# Antibody variants against a carboxypeptidase regulatory-like domain

The target is a carboxypeptidase regulatory-like domain-containing protein from a Gemmatimonadota bacterium: MSSCRLSGVVRDPSGSPVRSALVVLLPTGVGTVTGVGGEFALHLPPGRFRLQVQAAGYKWEESEELHLSRGAVVRQEIVLTPRHPAANLRPWRERLGPRASLR

The starting antibody Fv, with VH and VL each numbered sequentially: VH: EVKLVESEGGLVQPGSSMKFSCTASGFTFSKYDMAWVRQVPGKGLEWVANINKDGSKTDYLDSLKSRFIISRDNAKNILYLQMSSLKSEDTATYYCARQSRPKRIDYWGQGTTLTVSS VL: DIVMTQSQKFMSTSVGDRVSVTCKASQNVYFYLAWYQQKPGQSPKALIYSAIIRESGVPDRFTGSGSGTDFTLTINNVQSEDLAYFCQQLLRPPYTFGGGTKLEIK

In silico complex, binder last:
């Protein structure tokens, strides 16, 4: 099979790995999830793609276009920036819960 | 704090028209796509319509497209749903919804109930 | 239209249990799937988007998994409230919802 291999790692700005991040190839929608070390790997046909990377508590990122020739082995390093450094300080219920009862 | 507050609902006769508004606060309204979703009592949720952040692009459930109009006023931070030729099957609680990227609903309004009954 | 099926309308469980709520799409929706929680008399709340990503502030006892056509919301340490859970596909309009699954807590 004359396919391409795309791998890499997802990190935060401090260099710490981001596990359970979703890495999606656009426009196809095929994707994978990062491991405990932030690592991912995809086996795909030659072509032009963009990566979209998402993780809980982080701003999503989209790469520049990647052009993968037949047999290419490419590694990508992706940095995700926290959406809000203090985003988890408020109790989930207080942010989501009581307003419906005030009508 | 993100807040979405729908206008008061009502009881109307079949064939009537009604307009809901949704007042948004706690975020920059003009930077978000918005939606309406309805819930028939005792049943699931049904997507009604979407509108993009500047109001230039709308999508509707096909069965509602001729009778419902979604619009927004970004200067006043208000989302609208104009409903005409109302039928009994339009009886539902209507929710204003904020959409975020990646595409999803991240905040729901408190809901407002429309009852269409003869 | 893409049909979203939650085959179990009701599930009996106990506080502290682990439960799995399933959702099946009639067509491949890739990762374009969201989960919502609804308490009786309240509006829905966002839990999971992109099939697996928790919304900000959602406890990690909620876990989304799956892709394509088969999706699962796993709830660890079930709380003492009657709750309903809905899935929604977000690939393309109409953005259809599943029929919902209500947990009945003993």
């Amino acid at each position: 099979m004359s396919s391409c291999r795309l791998s890499g790692v997802v990190r935060d700005p401090s260099g710490s790995p981001v596990r359970s991040a979703l890495v999606v190839l656009l426009p196809t929608g095929v994707g994978t999830v990062t491991g405990v070390g932030g690592e991912f790997a995809l086996h795909l046909p030659p072509g032009r793609f963009r990566l979209q990377v998402q993780a809980a508590g982080y701003k999503w990122e989209e790469s520049e276009e990647l052009h993968l020739s037949r047999g290419a082995v490419v590694r990508q390093e992706i940095v995700l920036t926290p959406r809000h450094p203090a985003a988890n300080l408020r109790p989930w219920r207080e942010r989501l819960g009581p307003r419906a009862s005030l009508r | 704090e993100v807040k979405l507050v729908e206008s008061e609902g009502g009881l109307v006769q079949p064939g009537s028209s009604m307009k809901f508004s949704c007042t948004a606060s706690g975020f920059t309204f003009s930077k978000y796509d918005m939606a309406w979703v309805r819930q028939v009592p005792g049943k699931g949720l049904e997507w009604v319509a979407n509108i993009n952040k500047d109001g230039s692009k709308t999508d509707y459930l096909d069965s509602l497209k001729s009778r419902f109009i979604i619009s927004r006023d970004n200067a006043k931070n208000i989302l609208y749903l104009q409903m005409s030729s109302l039928k009994s099957e339009d009886t539902a609680t209507y929710y204003c919804a904020r959409q975020s990227r990646p595409k999803r609903i991240d905040y729901w309004g408190q809901g407002t109930t429309l009852t269409v009954s003869s | 239209d893409i049909v979203m099926t939650q085959s179990q309308k009701f599930m009996s469980t106990s506080v502290g249990d682990r439960v799995s709520v399933t959702c099946k799409a009639s067509q491949n929706v890739y990762f374009y799937l969201a989960w919502y929680q609804q308490k009786p008399g309240q509006s829905p709340k966002a839990l999971i988007y992109s099939a697996i990503i928790r919304e900000s502030g959602v406890p990690d006892r909620f876990t989304g998994s799956g892709s394509g056509t088969d999706f699962t919301l796993t709830i660890n340490n079930v709380q003492s409230e009657d709750l309903a859970y809905f899935c929604q596909q977000l690939l393309r309009p109409p953005y259809t919802f599943g029929g919902g699954t209500k947990l009945e807590i003993k």

All structures and outcomes here are computed predictions, and no binding has been measured.

## 1. VL p.Ile53Val

Problem: With the starting Fv as the template, how would VL p.Ile53Val change the interaction with the target?

Solution: It is predicted to weaken it greatly. In CDR-L2, Ile53 rests against target Gln54, Ala55 and Ala56. Valine is only one carbon smaller, yet no reliable binding mode emerges, suggesting that this patch needs isoleucine's reach.

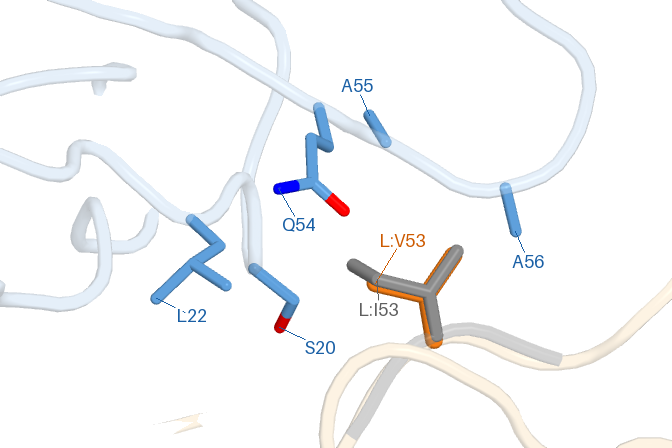
VL p.Ile53Val is overlaid on the template's pose, with the old side chain gray, the new one orange and target residues, including Gln54, Ala55 and Ala56, blue. The close-ups each come from a single predicted structure, whose polar contacts are dashed; some don't hold up in repeat predictions, and the text doesn't count them.

## 2. VL p.Ile52Tyr

Problem: Is predicted binding lower or higher after VL p.Ile52Tyr?

Solution: Much lower. Ile52 of CDR-L2 makes hydrophobic contact with target Leu22 and Val33. With tyrosine the antibody cannot be placed confidently, perhaps because a large, polar-tipped ring fits these aliphatic side chains poorly.

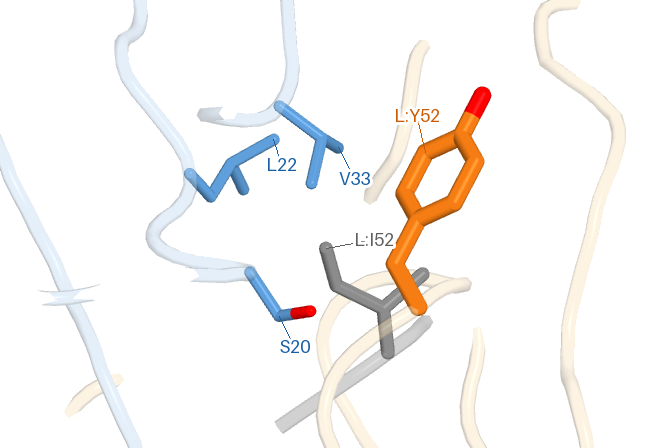
VL p.Ile52Tyr is shown with target Ser20, Leu22 and Val33.

## 3. VL p.Phe31Val

Problem: Is the modelled effect of VL p.Phe31Val on affinity enhancing, neutral or detrimental?

Solution: Strongly detrimental. Phe31 of CDR-L1 lies on target Leu22 and Gly31, whereas the variant has no dependable pose. Glycine leaves the backbone exposed to a flat ring, and valine is probably too short to cover it.

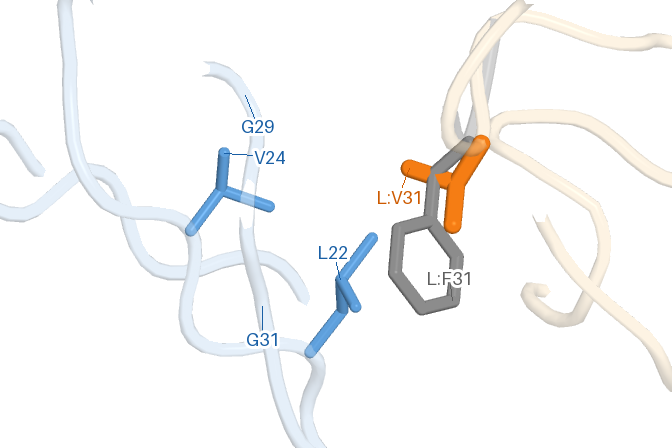
VL p.Phe31Val is overlaid on the template's pose near target Leu22 and Gly31.

## 4. VL p.Ile53Phe

Problem: Is the VL p.Ile53Phe variant expected to be a stronger or weaker binder than the template?

Solution: Far weaker. Isoleucine's fit against target Gln54, Ala55 and Ala56 gives way to an uncertain complex. Since smaller and larger hydrophobic residues both fare badly, shape appears to matter here.

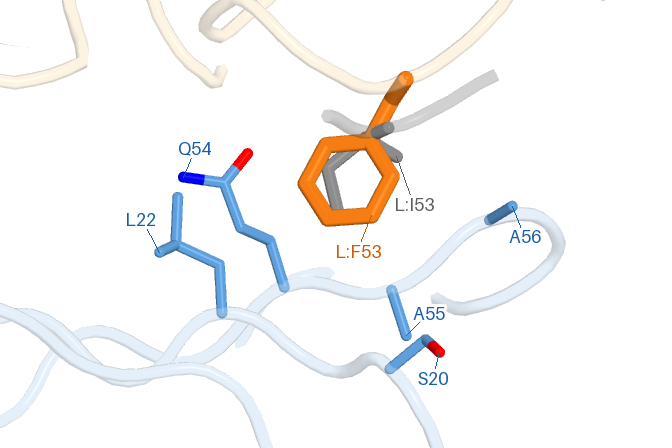
VL p.Ile53Phe is shown with target Gln54, Ala55 and Ala56.

## 5. VH p.Arg104His and VL p.Leu91Phe

Problem: Does the variant with VH p.Arg104His and VL p.Leu91Phe bind more tightly than the template?

Solution: Yes, it is predicted to. Arg104 of CDR-H3 sits near the like-charged target Arg83, while histidine makes no stable contact. Neither leucine nor phenylalanine at CDR-L3 position 91 engages the target consistently. The pose shifts, and VH Arg101 gains a backbone hydrogen bond with target Trp60. A mostly neutral histidine may relieve repulsion, but neither mutation is tested alone. Both enter the template.

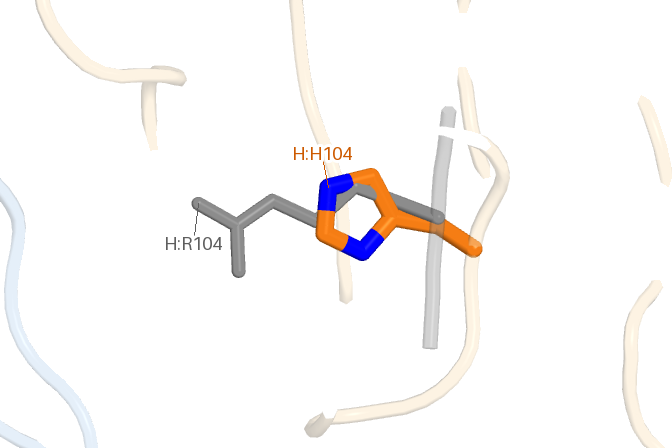
VH p.Arg104His is shown, with no target residue near enough to draw.

## 6. VL p.Tyr49Phe and p.Arg54Tyr

Problem: How would VL p.Tyr49Phe with p.Arg54Tyr change the interaction?

Solution: It is expected to weaken it greatly. Framework Tyr49 grazes target Gln54 and Arg83, while phenylalanine grazes only Gln54. In CDR-L2, Tyr54 settles against target Ala56, which arginine only brushes. The antibody moves, bringing VL Val58 and Pro59 onto target Trp92 but breaking the backbone hydrogen bond between VH Arg101 and target Trp60. The added packing apparently cannot offset the losses.

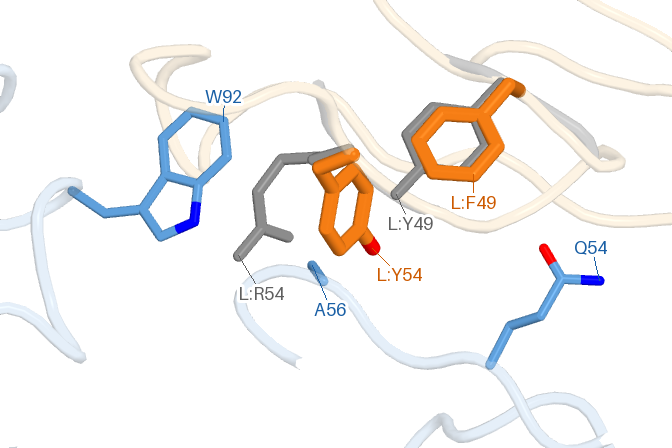
VL p.Tyr49Phe and p.Arg54Tyr appear with target Gln54, Ala56 and Trp92, with the template overlaid on the new pose.

## 7. VL p.Tyr49Gln and p.Arg54Tyr

Problem: Is computed binding lower or higher after VL p.Tyr49Gln with p.Arg54Tyr?

Solution: Much lower. The original residues make glancing contacts, Tyr49 with target Gln54 and Arg83, and Arg54 with target Ala56. The variant finds no convincing pose. It shares p.Arg54Tyr with the previous variant, but both also remove Tyr49, so either position could be responsible.

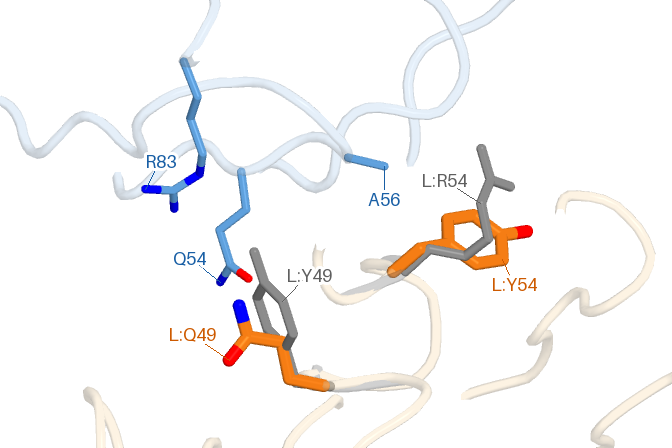
VL p.Tyr49Gln and p.Arg54Tyr are overlaid on the template's pose near target Gln54, Ala56 and Arg83.

## 8. VL p.Tyr32Arg and p.Ile52Leu

Problem: Is VL p.Tyr32Arg with p.Ile52Leu enhancing, neutral or detrimental for predicted affinity?

Solution: Strongly detrimental. In the template, Tyr32 of CDR-L1 lies against target Gly29, and Ile52 against target Leu22 and Val33. The variant cannot be positioned reliably. A new charge beside a nonpolar surface, leucine's different branching, or both may spoil the fit.

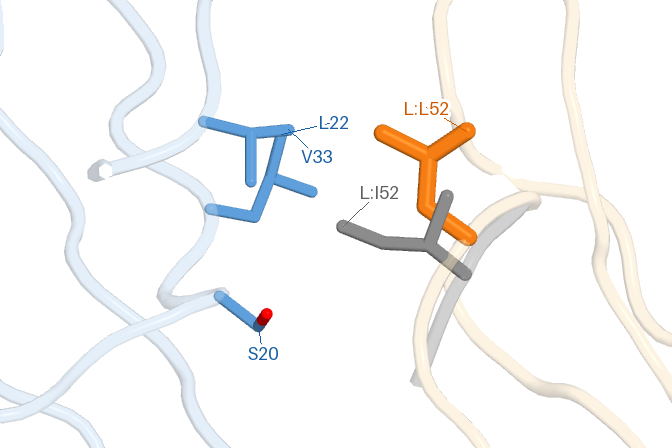
VL p.Ile52Leu is shown with target Ser20, Leu22 and Val33.

## 9. VL p.Tyr30Arg and p.Tyr49Glu

Problem: Do VL p.Tyr30Arg and p.Tyr49Glu make a stronger or weaker binder than the template?

Solution: Weaker, in the prediction. Arg30 in CDR-L1 keeps tyrosine's contacts with target Gly29 and Val30 and adds a hydrogen bond to the target's Thr28 backbone. Glu49 still brushes target Gln54 but no longer Arg83, despite their opposite charges. As the pose shifts, VH Arg101 loses its backbone hydrogen bond with target Trp60 and VH Pro102 leaves target Gln54, which may outweigh the new bond.

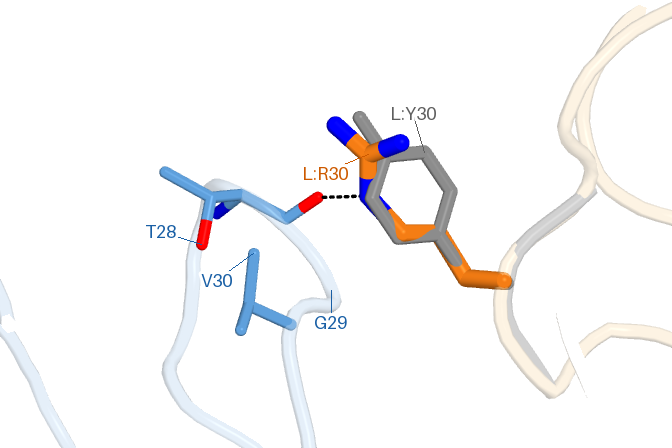
VL p.Tyr30Arg appears with target Thr28, Gly29 and Val30, with the template overlaid on the new pose.

## 10. VH p.Pro102Ser

Problem: Does the VH p.Pro102Ser variant bind more tightly than the template?

Solution: Yes, modelled binding is tighter. Pro102 of CDR-H3 contacts target Gln54 and Trp60, while serine keeps only Trp60. The pose shifts, and VH Arg101 loses its backbone hydrogen bond with Trp60. These contacts do not explain the gain, and they suggest that the bond is dispensable. Ser102 joins the template.

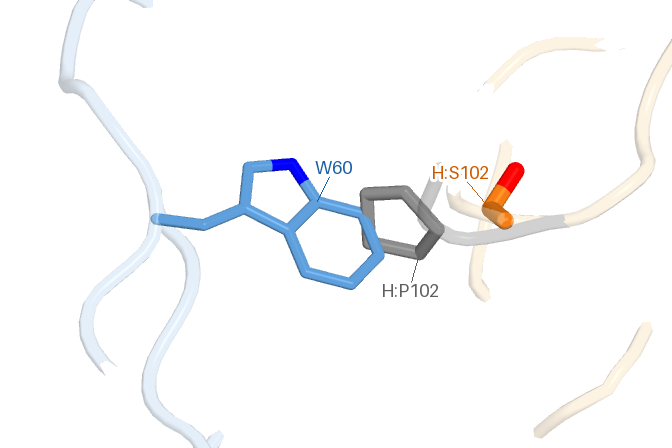
VH p.Pro102Ser appears with target Trp60, with the previous template overlaid on the new pose.

## 11. VL p.Tyr32Leu

Problem: How would VL p.Tyr32Leu change the interaction?

Solution: It is predicted to weaken it. Tyr32 now skims target Val24, Leu26 and Gly29, whereas leucine makes no lasting contact and the pose shifts. Even light coverage of this nonpolar patch seems useful.

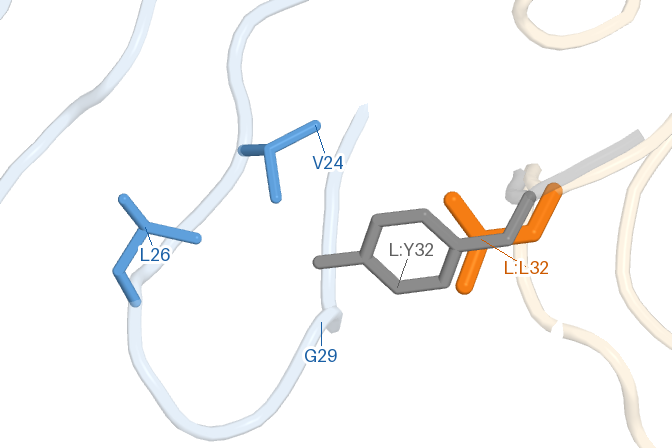
VL p.Tyr32Leu is shown with target Val24, Leu26 and Gly29.

## 12. VH p.Tyr107Trp and VL p.Ser50Gly

Problem: Is predicted binding lower or higher after VH p.Tyr107Trp with VL p.Ser50Gly?

Solution: Much lower. Neither ring at CDR-H3 position 107 holds a stable target contact. Ser50 of CDR-L2 hydrogen-bonds to target Gln54, while glycine merely grazes target Leu22 in an altered pose. Losing that bond is a plausible cause, though the mutations are not separated.

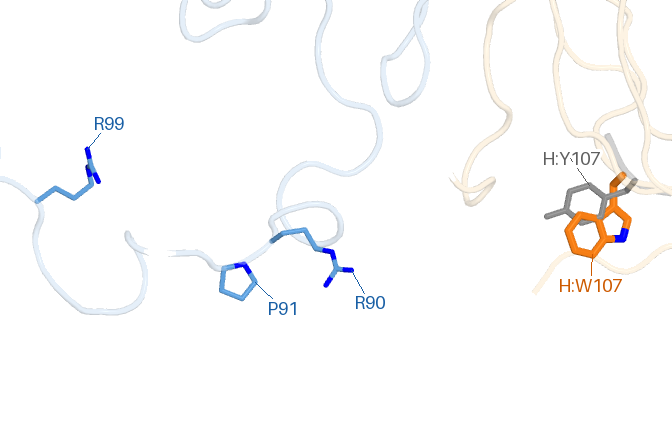
VH p.Tyr107Trp is shown with target Arg90, Pro91 and Arg99.

## 13. VL p.Tyr49Lys

Problem: Is the computed effect of VL p.Tyr49Lys on affinity enhancing, neutral or detrimental?

Solution: Detrimental. Tyr49 lightly touches target Gln54, Trp60 and Arg83. Lysine instead puts a positive charge near Arg83, and the antibody shifts. Repulsion may contribute, but the paired variants carrying phenylalanine, glutamine or glutamate also lose ground, so tyrosine itself may matter.

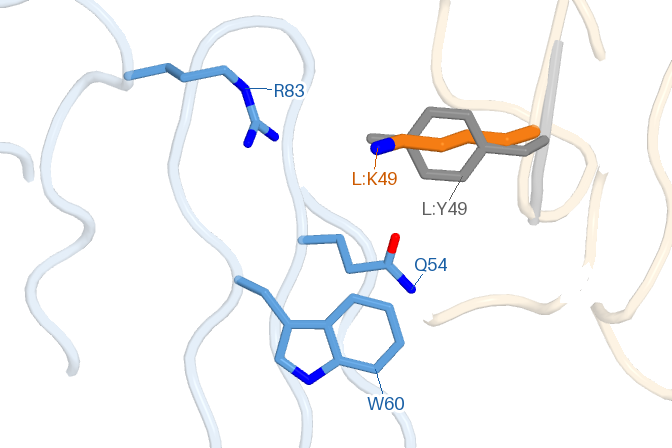
VL p.Tyr49Lys is shown with target Gln54, Trp60 and Arg83.

## 14. VH p.Tyr107Ala

Problem: Is the VH p.Tyr107Ala variant a stronger or weaker binder than the template?

Solution: Neither; it is predicted to be about on par. The pose moves, but neither residue contacts the target consistently, so the ring appears to add little. The template keeps tyrosine.

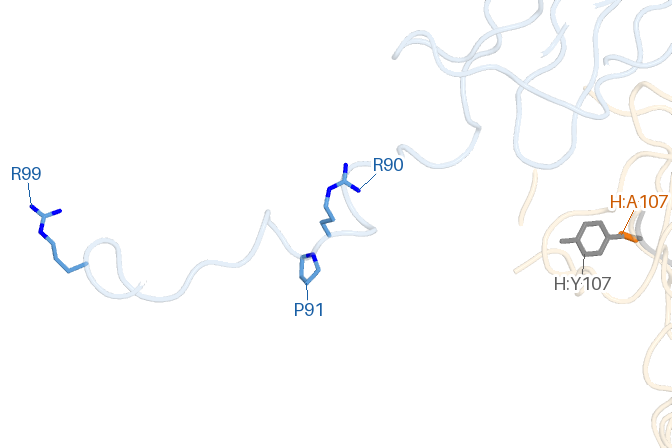
VH p.Tyr107Ala is shown with target Arg90, Pro91 and Arg99.

## 15. VH p.Ser102Asp and VL p.Tyr32Leu

Problem: Does the variant with VH p.Ser102Asp and VL p.Tyr32Leu bind more tightly than the template?

Solution: No, it is expected to bind far less tightly. Aspartate retains serine's contact with target Trp60, but leucine gives up target Val24, Leu26 and Gly29. The pose shifts, and VL Tyr30 leaves target Val30. The drop exceeds that from p.Tyr32Leu alone, suggesting an added cost from aspartate, perhaps its charge.

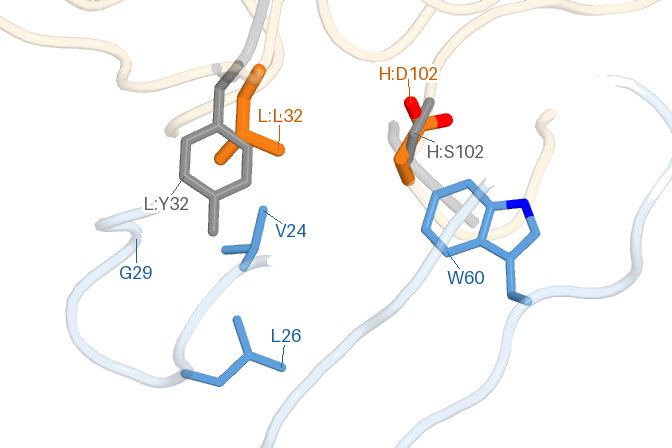
VH p.Ser102Asp and VL p.Tyr32Leu are shown with target Val24, Leu26, Gly29 and Trp60.

## 16. VH p.Arg101Phe and p.Asp106Tyr

Problem: How would VH p.Arg101Phe with p.Asp106Tyr, both in CDR-H3, change the interaction?

Solution: It would greatly weaken the modelled interaction. Arg101 lies against target Trp60 and forms a salt bridge with target Glu62. Phenylalanine keeps only Trp60 in a shifted pose, and position 106 has no stable target contact before or after. The lost bridge is a likely contributor, though p.Asp106Tyr may also matter.

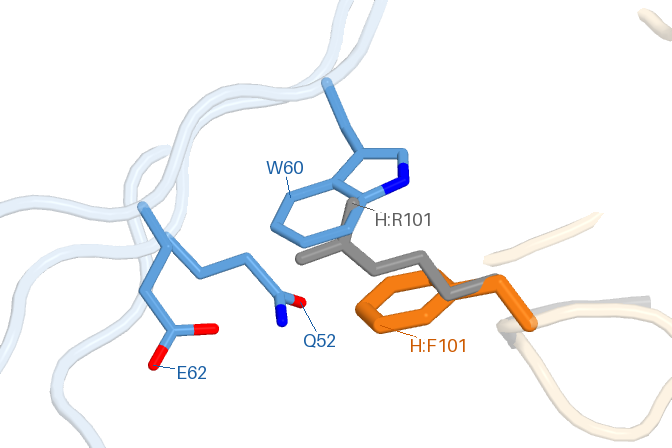
VH p.Arg101Phe is shown with target Gln52, Trp60 and Glu62.

## 17. VL p.Tyr32Asp and p.Ser50Thr

Problem: Is expected binding lower or higher after VL p.Tyr32Asp with p.Ser50Thr?

Solution: Much lower. In the template, Tyr32 brushes target Val24, Leu26 and Gly29, and Ser50 hydrogen-bonds to target Gln54. The variant yields no trustworthy pose. Aspartate may suit the nonpolar patch poorly, or threonine's extra methyl group may crowd the hydrogen bond.

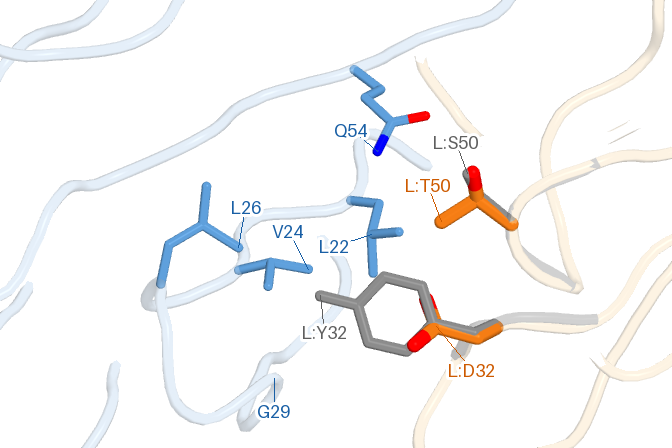
VL p.Tyr32Asp and p.Ser50Thr are overlaid on the template's pose near target Val24, Leu26, Gly29 and Gln54.

## 18. VH p.Arg101Tyr

Problem: Is VH p.Arg101Tyr enhancing, neutral or detrimental for predicted affinity?

Solution: Strongly detrimental. Arginine both covers target Trp60 and pairs with target Glu62, whereas tyrosine leaves the binding mode uncertain. Together with the phenylalanine variant, this suggests that a ring cannot replace arginine's length and positive charge.

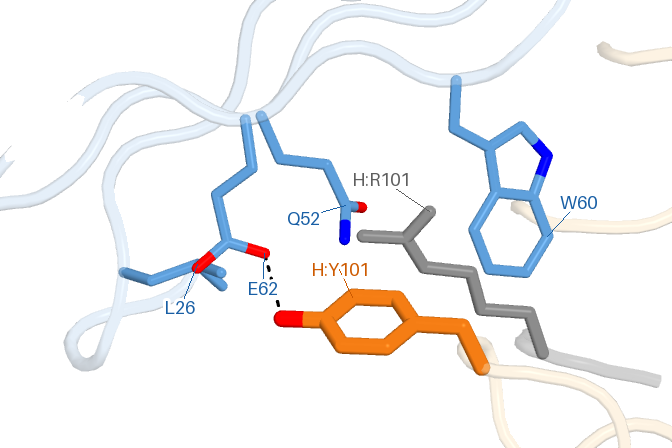
VH p.Arg101Tyr is shown with target Leu26, Gln52, Trp60 and Glu62.

## What does this target want from a binder?

The best design carries VH p.Pro102Ser, VH p.Arg104His and VL p.Leu91Phe. It is predicted to bind far better than the starting Fv, with moderate confidence in the modelled interface.

Its sequence is: VH: EVKLVESEGGLVQPGSSMKFSCTASGFTFSKYDMAWVRQVPGKGLEWVANINKDGSKTDYLDSLKSRFIISRDNAKNILYLQMSSLKSEDTATYYCARQSRSKHIDYWGQGTTLTVSS VL: DIVMTQSQKFMSTSVGDRVSVTCKASQNVYFYLAWYQQKPGQSPKALIYSAIIRESGVPDRFTGSGSGTDFTLTINNVQSEDLAYFCQQLFRPPYTFGGGTKLEIK

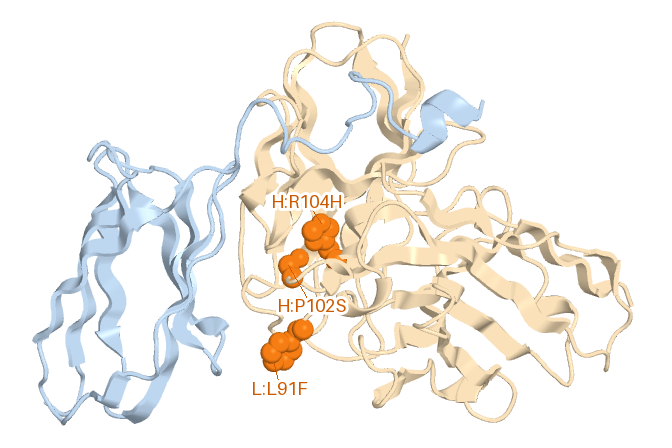
The final complex shows the target in pale blue and the antibody in pale orange, with the mutated side chains as orange spheres.

The predictions favor close-fitting nonpolar coverage by VL. Aromatic Tyr30 covers target Gly29 and Val30, Phe31 covers target Leu22 and Gly31, and Tyr32 adds light contact nearby. Isoleucine is preferred at VL 52, against target Leu22 and Val33, and at VL 53, against target Gln54, Ala55 and Ala56.

Among polar residues, they favor VL Ser50 for its hydrogen bond to target Gln54, VH Arg101 for target Trp60 and Glu62, and a small, neutral serine at VH 102 beside Trp60. In the VL framework, Pro59 rests on target Trp92 and Glu94, and Arg61 forms a salt bridge with Glu94, although no variant tests either position.

The predictions argue against resizing the two isoleucines, shrinking the CDR-L1 rings or trading VH Arg101 for an aromatic residue. More tentatively, they disfavor positive charge near target Arg83 and negative charge at VH 102.